# Designing a minibinder against a TfoX N-terminal domain protein

The target is a TfoX N-terminal domain-containing protein from a Chryseobacterium species. Its binding site is formed mostly by loops and strands.

Target sequence, which may be one domain of the protein: MMYNETLVNRIREALINEKDVVEKKMFQGLSFMVDDKLCIGVRNDEILCRIDHEQAELELEKEYCRPMIHGQRIAKGYIFVSEDGYHRNKDFQYYIDLCLDYNKIVQKAKKK

Starting design, a three-helix minibinder of 79 residues: DEELRRELERIYERSFDEIDAVRDDRRKLRRLRRELEREFRRFVRERPGDEAARDLRDEFRVYLDFLDEQIDELLEELD

Computed backbone of the complex, before any changes:
């Protein structure tokens, strides 16, 4: 299972002021849990963003974004963003902010 | 612990197919949800206090929540 360590460190720095950040291996990469909720992940050189469902549909119109697919179904609200979409610091922060904004409103997983 | 990780990865890989296979059947979707929950509870019960297993348990819980979200969306579409 591979993920870009430089990209992981970049996310760590972006999340330094957030509380309750935990890193877990999942989705064939590394995921950042914020407030016990999946927020951002890394797989290879892509970031996995969990964001508002309607915003995700807008982002998927961009060439550097693609849906997270399971089986024959799109996982709504989950997108992969390639390097072309996040290499600039402002664009990177844009996706970080989208993820953090949604993370504040998404319901926590049930216990156990 | 390497065996446990392989077990989880196998569940991850096939779960997409399992949901697709029953996506149009409300009863089978609810059964699949229950079966996944039972596997999680068994995973927790059989390995109390093992710190390495704790990380895998947390990973499993997060993945089940993701699958649960997908199943909820499918059930709403059938309504």
């Amino acid at each position: 299972m591979m993920y870009n360590e430089t990209l992981v460190n970049r996310i760590r720095e972006a999340l330094i002021n957030e509380k309750d950040v935990v890193e877990k291996k999942m989705f064939q990469g590394l995921s950042f849990m914020v407030d016990d909720k999946l927020c951002i992940g890394v797989r290879n050189d892509e970031i996995l963003c969990r964001i508002d469902h309607e915003q995700a549909e807008l982002e998927l119109e961009k060439e550097y974004c693609r849906p997270m697919i399971h089986g024959q179904r799109i996982a709504k609200g989950y997108i992969f963003v390639s390097e072309d979409g996040y290499h600039r610091n402002k664009d990177f922060q844009y996706y970080i902010d989208l993820c953090l904004d949604y993370n504040k409103i998404v319901q926590k997983a049930k216990k156990k | 612990d390497e065996e446990l990780r392989r077990e989880l990865e196998r569940i991850y890989e096939r779960s997409f197919d399992e949901i697709d296979a029953v996506r149009d059947d409300r009863r089978k979707l609810r059964r699949l949800r229950r079966e996944l929950e039972r596997e999680f509870r068994r995973f927790v019960r059989e390995r109390p206090g093992d710190e390495a297993a704790r990380d895998l348990r947390d990973e499993f819980r997060v993945y089940l929540d993701f699958l649960d979200e997908q199943i909820d969306e499918l059930l709403e579409e059938l309504d």

Every structure and outcome described here is computed, and none comes from measurement. Each variant is made from the template, meaning the best design so far.

1. What does D20N+E69R, in helices 1 and 3, do to the starting design? The pair is expected to hurt and is not kept. It replaces two acidic side chains with an amide and a base. Neither design can be placed reliably on the target, so contacts cannot explain the result.

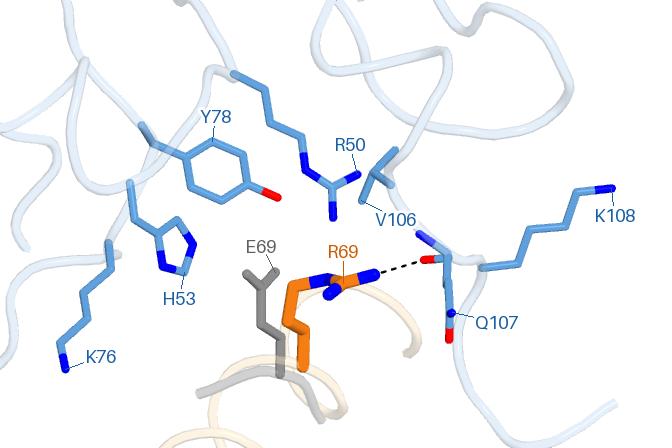
E69R is shown with the old side chain in gray, the new one in orange, and target residues including Arg50, His53, Lys76 and Tyr78 in blue. The close-ups each come from a single predicted structure, whose polar contacts are dashed; the discussion ignores those that don't recur across predictions.

2. What happens when Y12F removes a hydroxyl group from helix 1? Predicted affinity rises, and this variant becomes the template. The binder, previously without a dependable placement, now sits with its Phe12 against the target's Phe27 and His70. A nonpolar side chain may suit these neighboring rings better than one bearing a hydroxyl, which is costly to shield from water.

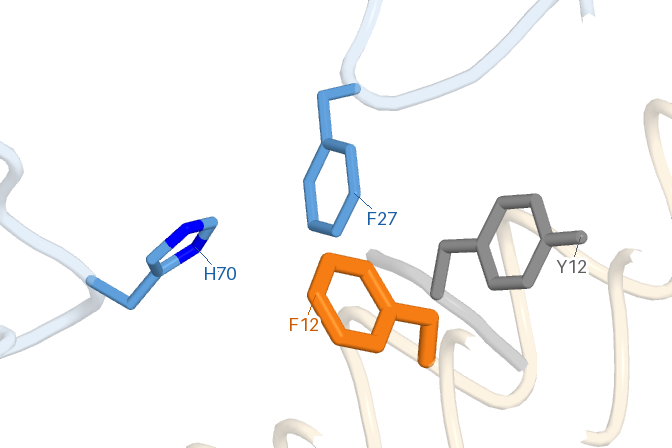
Y12F is shown with target residues Phe27 and His70.

3. How does D65E, which lengthens an acidic side chain in helix 3, fare? It is predicted to stabilize the complex and is carried forward. Both the old aspartate and the new glutamate rest against the target's Ala109. Extra reach may improve the fit, but the contacts show no clear cause.

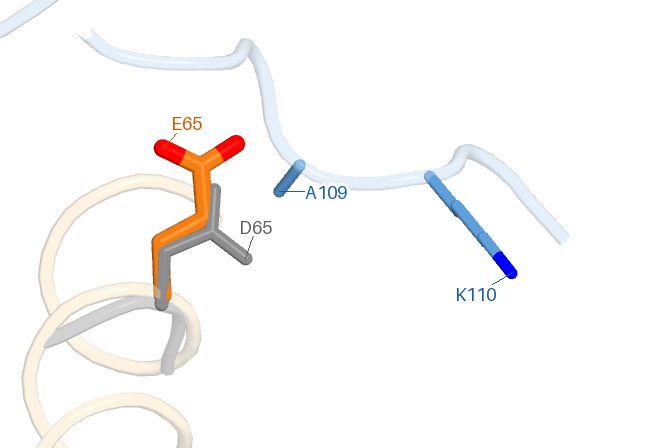
D65E is shown with target residues Ala109 and Lys110.

4. What comes of reversing a charge in helix 2 with E37R? The mutation is predicted to be neutral, so the template stays. Neither side chain keeps in contact with the target. Elsewhere, binder Val62 meets target Phe27, while binder Arg5 lets go of target Met1 and Lys25, and binder Glu59 leaves target Lys24.

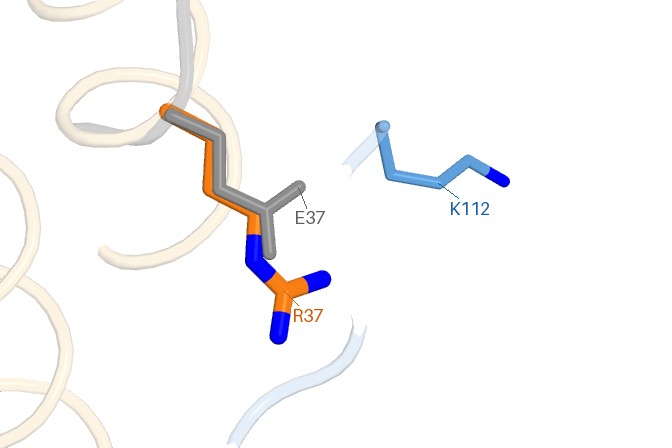
E37R is shown with target residue Lys112.

5. What is the effect of F16M+E73D, in helices 1 and 3? The pair is expected to enhance affinity, and both mutations enter the template. Binder Met16 lies against target His70, as the phenylalanine does. Binder Glu73 forms a salt bridge with target Arg73 and touches target Lys76, whereas the shorter Asp73 only grazes them and His53. Binder Glu69 gains contact with target Tyr78, but binder Arg5 and Asp20 lose hydrogen bonds to the target backbone. These mixed changes do not readily explain the gain, and neither mutation can be credited alone.

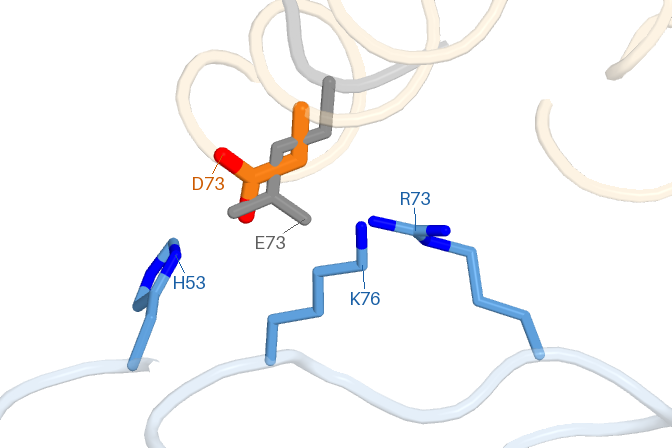
E73D is shown with target residues His53, Arg73 and Lys76.

6. How does the complex respond to a larger ring in helix 3, Y63W? Predicted affinity falls sharply, and the template keeps its tyrosine. Binder Tyr63 nestles against target Met26 and Phe27 and hydrogen-bonds to the Phe27 backbone. Tryptophan retains only the Met26 contact, and a new salt bridge from binder Asp55 to target Lys24 does not compensate. This target loop probably favors tyrosine because it offers both a well-sized ring and a hydroxyl that reaches the backbone.

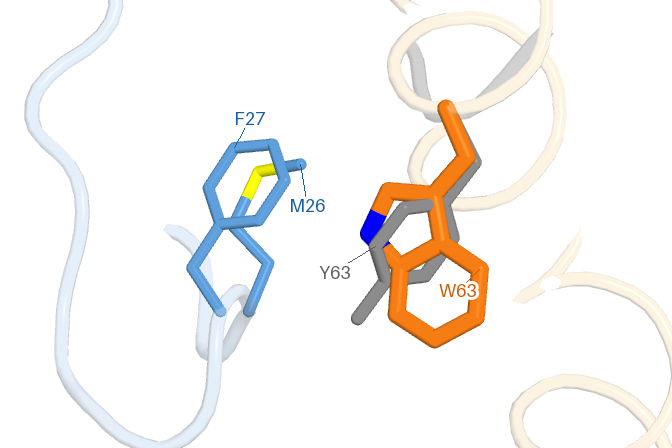
Y63W is shown with target residues Met26 and Phe27.

7. What follows when Q70M makes a helix 3 side chain nonpolar? It is predicted to be strongly deleterious and is dropped. Binder Gln70 hydrogen-bonds to target Arg73 and touches target Ala75. Methionine touches both residues but loses the hydrogen bond, which suggests that the polar amide matters more than filling the space. Elsewhere, binder Glu69 parts from target Tyr78, and binder Arg61 gains a hydrogen bond to the backbone of target Asp36.

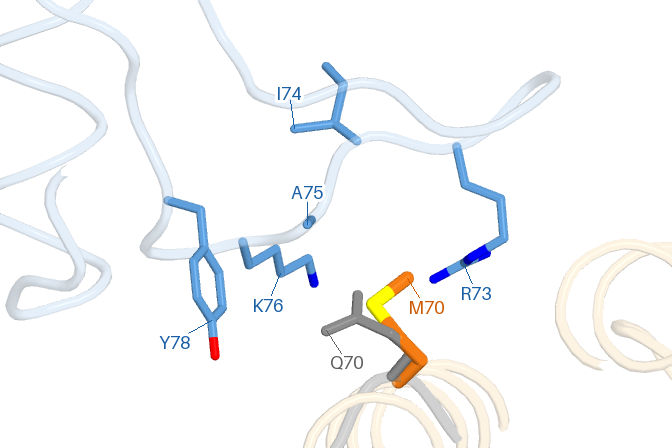
Q70M is shown with target residues including Arg73, Ala75 and Tyr78.

8. What about M16S+R23L, in helix 1 and the loop after it? Predicted affinity is about the same, and neither mutation is kept. The small Ser16 only brushes target His70, where methionine makes steady contact. Binder Leu23 leans on target Arg73 but cannot make the arginine's hydrogen bonds to target Gln72, and binder Glu69 loses target Tyr78. Binder Asp20 may offset these losses by touching target Gly71 and hydrogen-bonding to the Gln72 backbone.

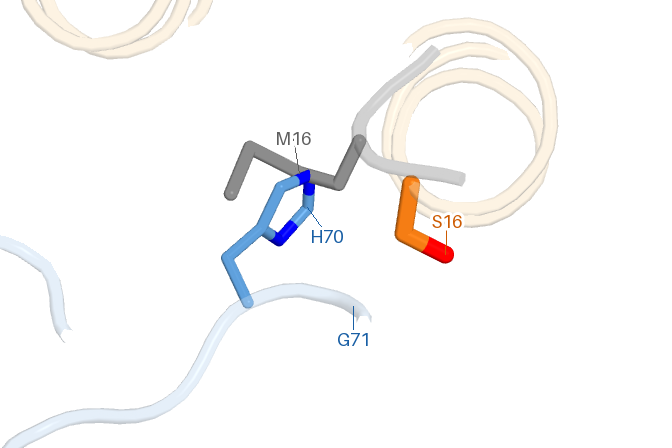
M16S is shown with target residues His70 and Gly71.

9. What does F40Q, an amide in place of a helix 2 ring, do? It is expected neither to help nor to hurt, and the template is unchanged. Neither residue has a lasting contact with the target, so the interface probably has little to lose here.

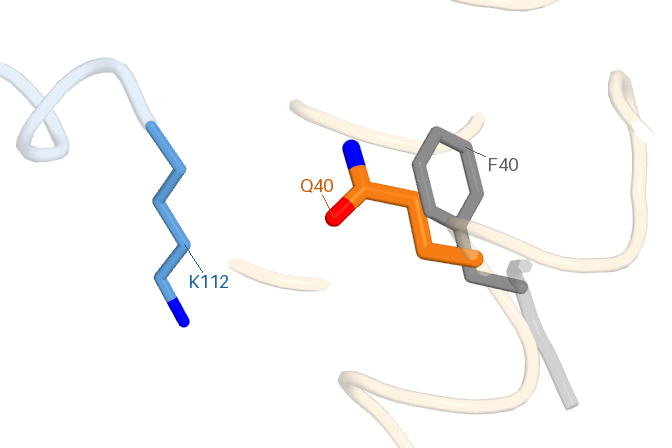
F40Q is shown with target residue Lys112.

10. How does removing a charge from helix 1 with D17N turn out? Predicted affinity holds steady, so the binder keeps Asp17. Although this helix is part of the interface, neither the acid nor the amide engages the target consistently, which likely explains the indifference.

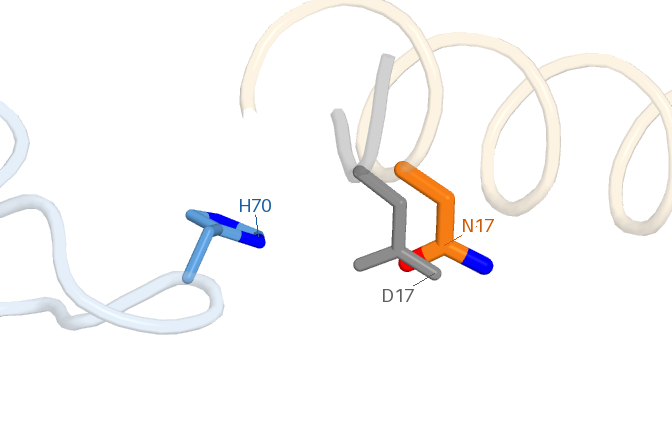
D17N is shown with target residue His70.

11. What happens when F12V+E77D shortens side chains in helices 1 and 3? The pair is predicted to be neutral and is not adopted. Binder Val12 loses the phenylalanine's contact with target Phe27. Binder Asp77 no longer lies along target Lys76 as glutamate does, but it preserves their salt bridge. The ring at binder position 12 thus seems dispensable in this template, and the earlier gain from Y12F may owe more to losing the hydroxyl.

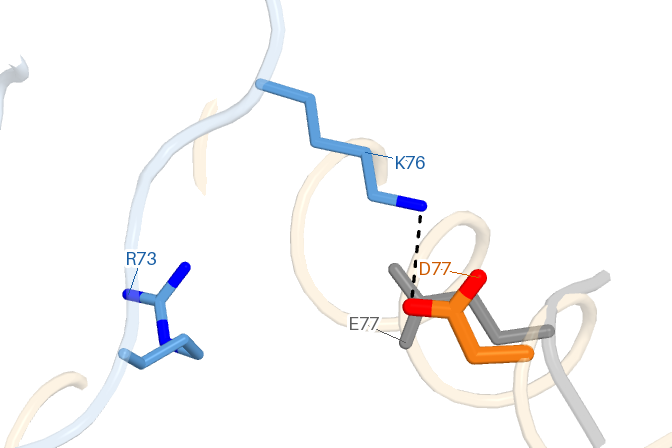
E77D is shown with target residues Arg73 and Lys76.

12. What is the result of F66D, in the middle of helix 3? It is predicted to destabilize the complex greatly and is discarded. Binder Phe66 sits among the target's Phe27, Met68, Ala75 and Tyr78, while aspartate reaches only Ala75. The binder also shifts, pulling its Phe12, Met16 and Val62 away from target Phe27, His70 and Met26, respectively. Some new contacts form, but binder Arg41 ends up near the like charge of target Lys111. A small, charged group probably can neither fill this largely nonpolar patch nor tolerate burial there.

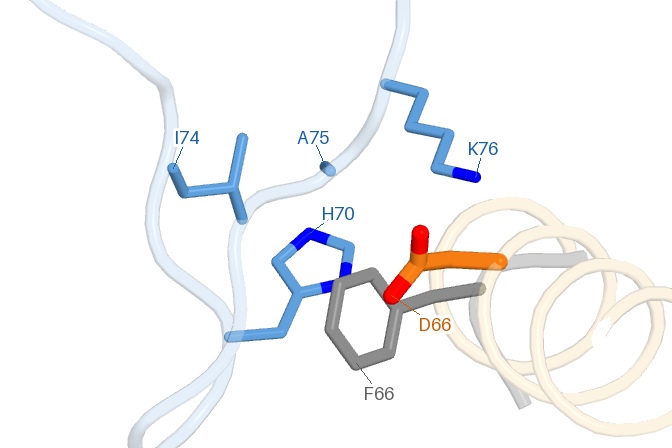
F66D is shown with target residues His70, Ile74, Ala75 and Lys76, with the old binder superimposed on the new pose.

13. How does R23E+E59F, in the first loop and helix 3, compare with the template? The pair is expected to reduce affinity and is left behind. Binder Glu23 gives up the arginine's hydrogen bonds to target Gln72 and hardly meets target Arg73. Binder Phe59 touches target Met26, just as glutamate does, and binder Arg61 gains a hydrogen bond to the backbone of target Asp36. The lost bonds may contribute, but they are also lost in the neutral variant 8, so the cause remains uncertain.

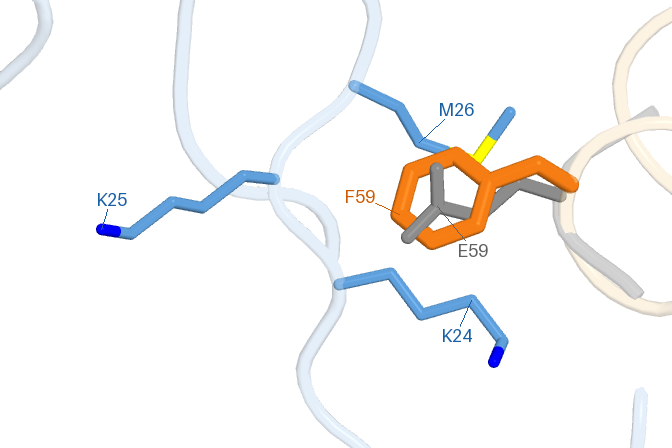
E59F is shown with target residues Lys24, Lys25 and Met26.

14. What does D20N+E59I, in helices 1 and 3, bring? Predicted affinity rises greatly, and this variant becomes the template. Where binder Asp20 only skims a target loop, Asn20 hydrogen-bonds to its backbone at His70 and Arg73 and rests against its Gln72. Unlike a carboxylate, an amide can donate hydrogen bonds as well as accept them, which may suit exposed backbone. Binder Ile59 keeps the contact with target Met26 and adds target Lys24, plausibly matching their nonpolar portions. In addition, binder Asp55 forms a salt bridge with that lysine, and binder Met16 and Arg23 settle against target Arg73 and Gln72, respectively. Neither mutation is tested alone, and D20N also appears in the deleterious variant 1, so the credit belongs to the pair in this setting.

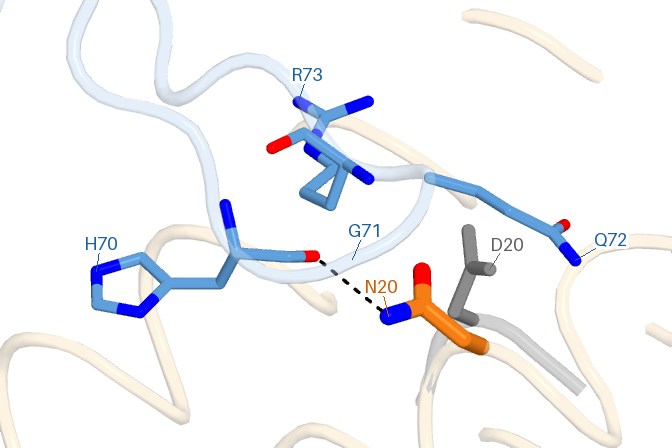
D20N is shown with target residues His70, Gly71, Gln72 and Arg73.

15. What effect does R5H have near the start of helix 1? Predicted affinity is essentially unchanged, and the template stays. Binder Arg5 lies against target Lys25, which histidine scarcely reaches. This contact at the edge of the site seems to contribute little.

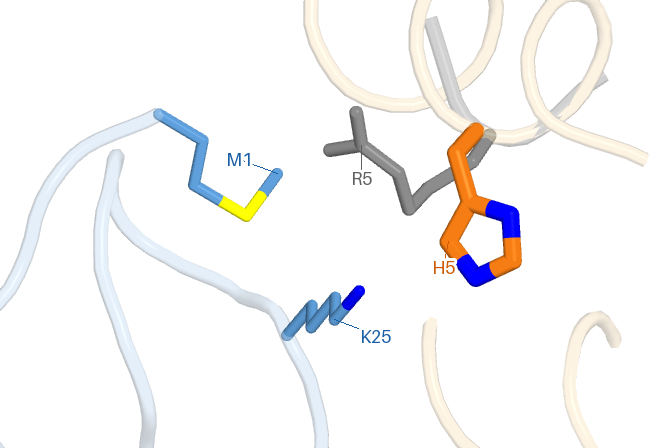
R5H is shown with target residues Met1 and Lys25.

16. How does D55H, early in helix 3, fare? It is predicted to be neutral and is not carried forward. Histidine replaces the aspartate's salt bridge to target Lys24 with a hydrogen bond and close contact, perhaps an even trade. Binder Arg5 also gains contact with target Met1, while binder Arg61 loses its salt bridge to target Asp36.

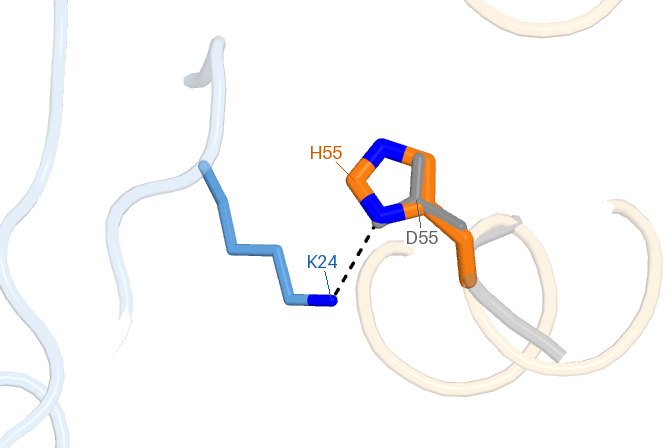
D55H is shown with target residue Lys24.

The best design is variant 14, which carries Y12F+F16M+D20N+E59I+D65E+E73D. Its predicted affinity is far above that of the starting design, and its interface is modelled with confidence.

Final sequence: DEELRRELERIFERSMDEINAVRDDRRKLRRLRRELEREFRRFVRERPGDEAARDLRDIFRVYLEFLDEQIDDLLEELD

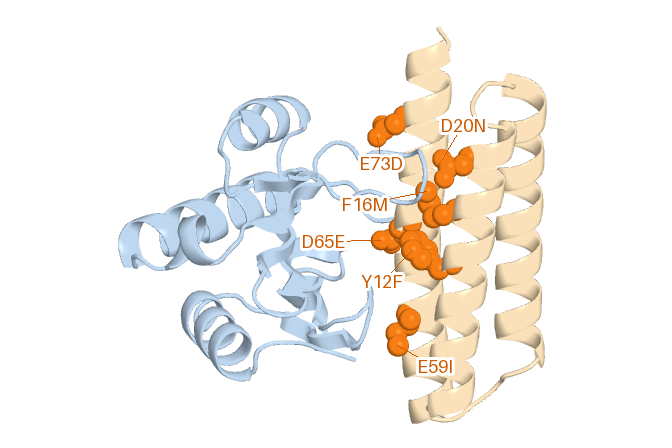
The whole final complex is shown with the target in pale blue, the binder in pale orange, and side chains that differ from the start as orange spheres.

Against this target, the predictions favor an interface built around binder helix 3. Position 66 calls for a large nonpolar side chain such as phenylalanine, covering target Phe27, Met68, Ala75 and Tyr78. Tyrosine at position 63 fits against target Met26 and Phe27 while bonding to the backbone, and glutamine at position 70 supplies a hydrogen bond to target Arg73. Mutations that disrupt these interactions, here F66D, Y63W and Q70M, bring the largest predicted losses and are the main ones to avoid.

On either side of this center, the predictions favor an amide at binder position 20, facing the target's His70 to Arg73 loop, together with a branched nonpolar residue at position 59, facing target Lys24 and Met26. They also favor the binder's Phe12 over tyrosine, Glu65 over aspartate, and Met16 paired with Asp73. In the final model, binder Asp55, Asp58, Glu69, Asp73 and Glu77 complement a basic rim formed by target Lys24, Arg50, Arg73 and Lys76, although not every salt bridge appears necessary. The pairs D20N+E69R and R23E+E59F are disfavored, while the mutations tried at binder positions 5, 17, 37, 40 and 55 make little predicted difference.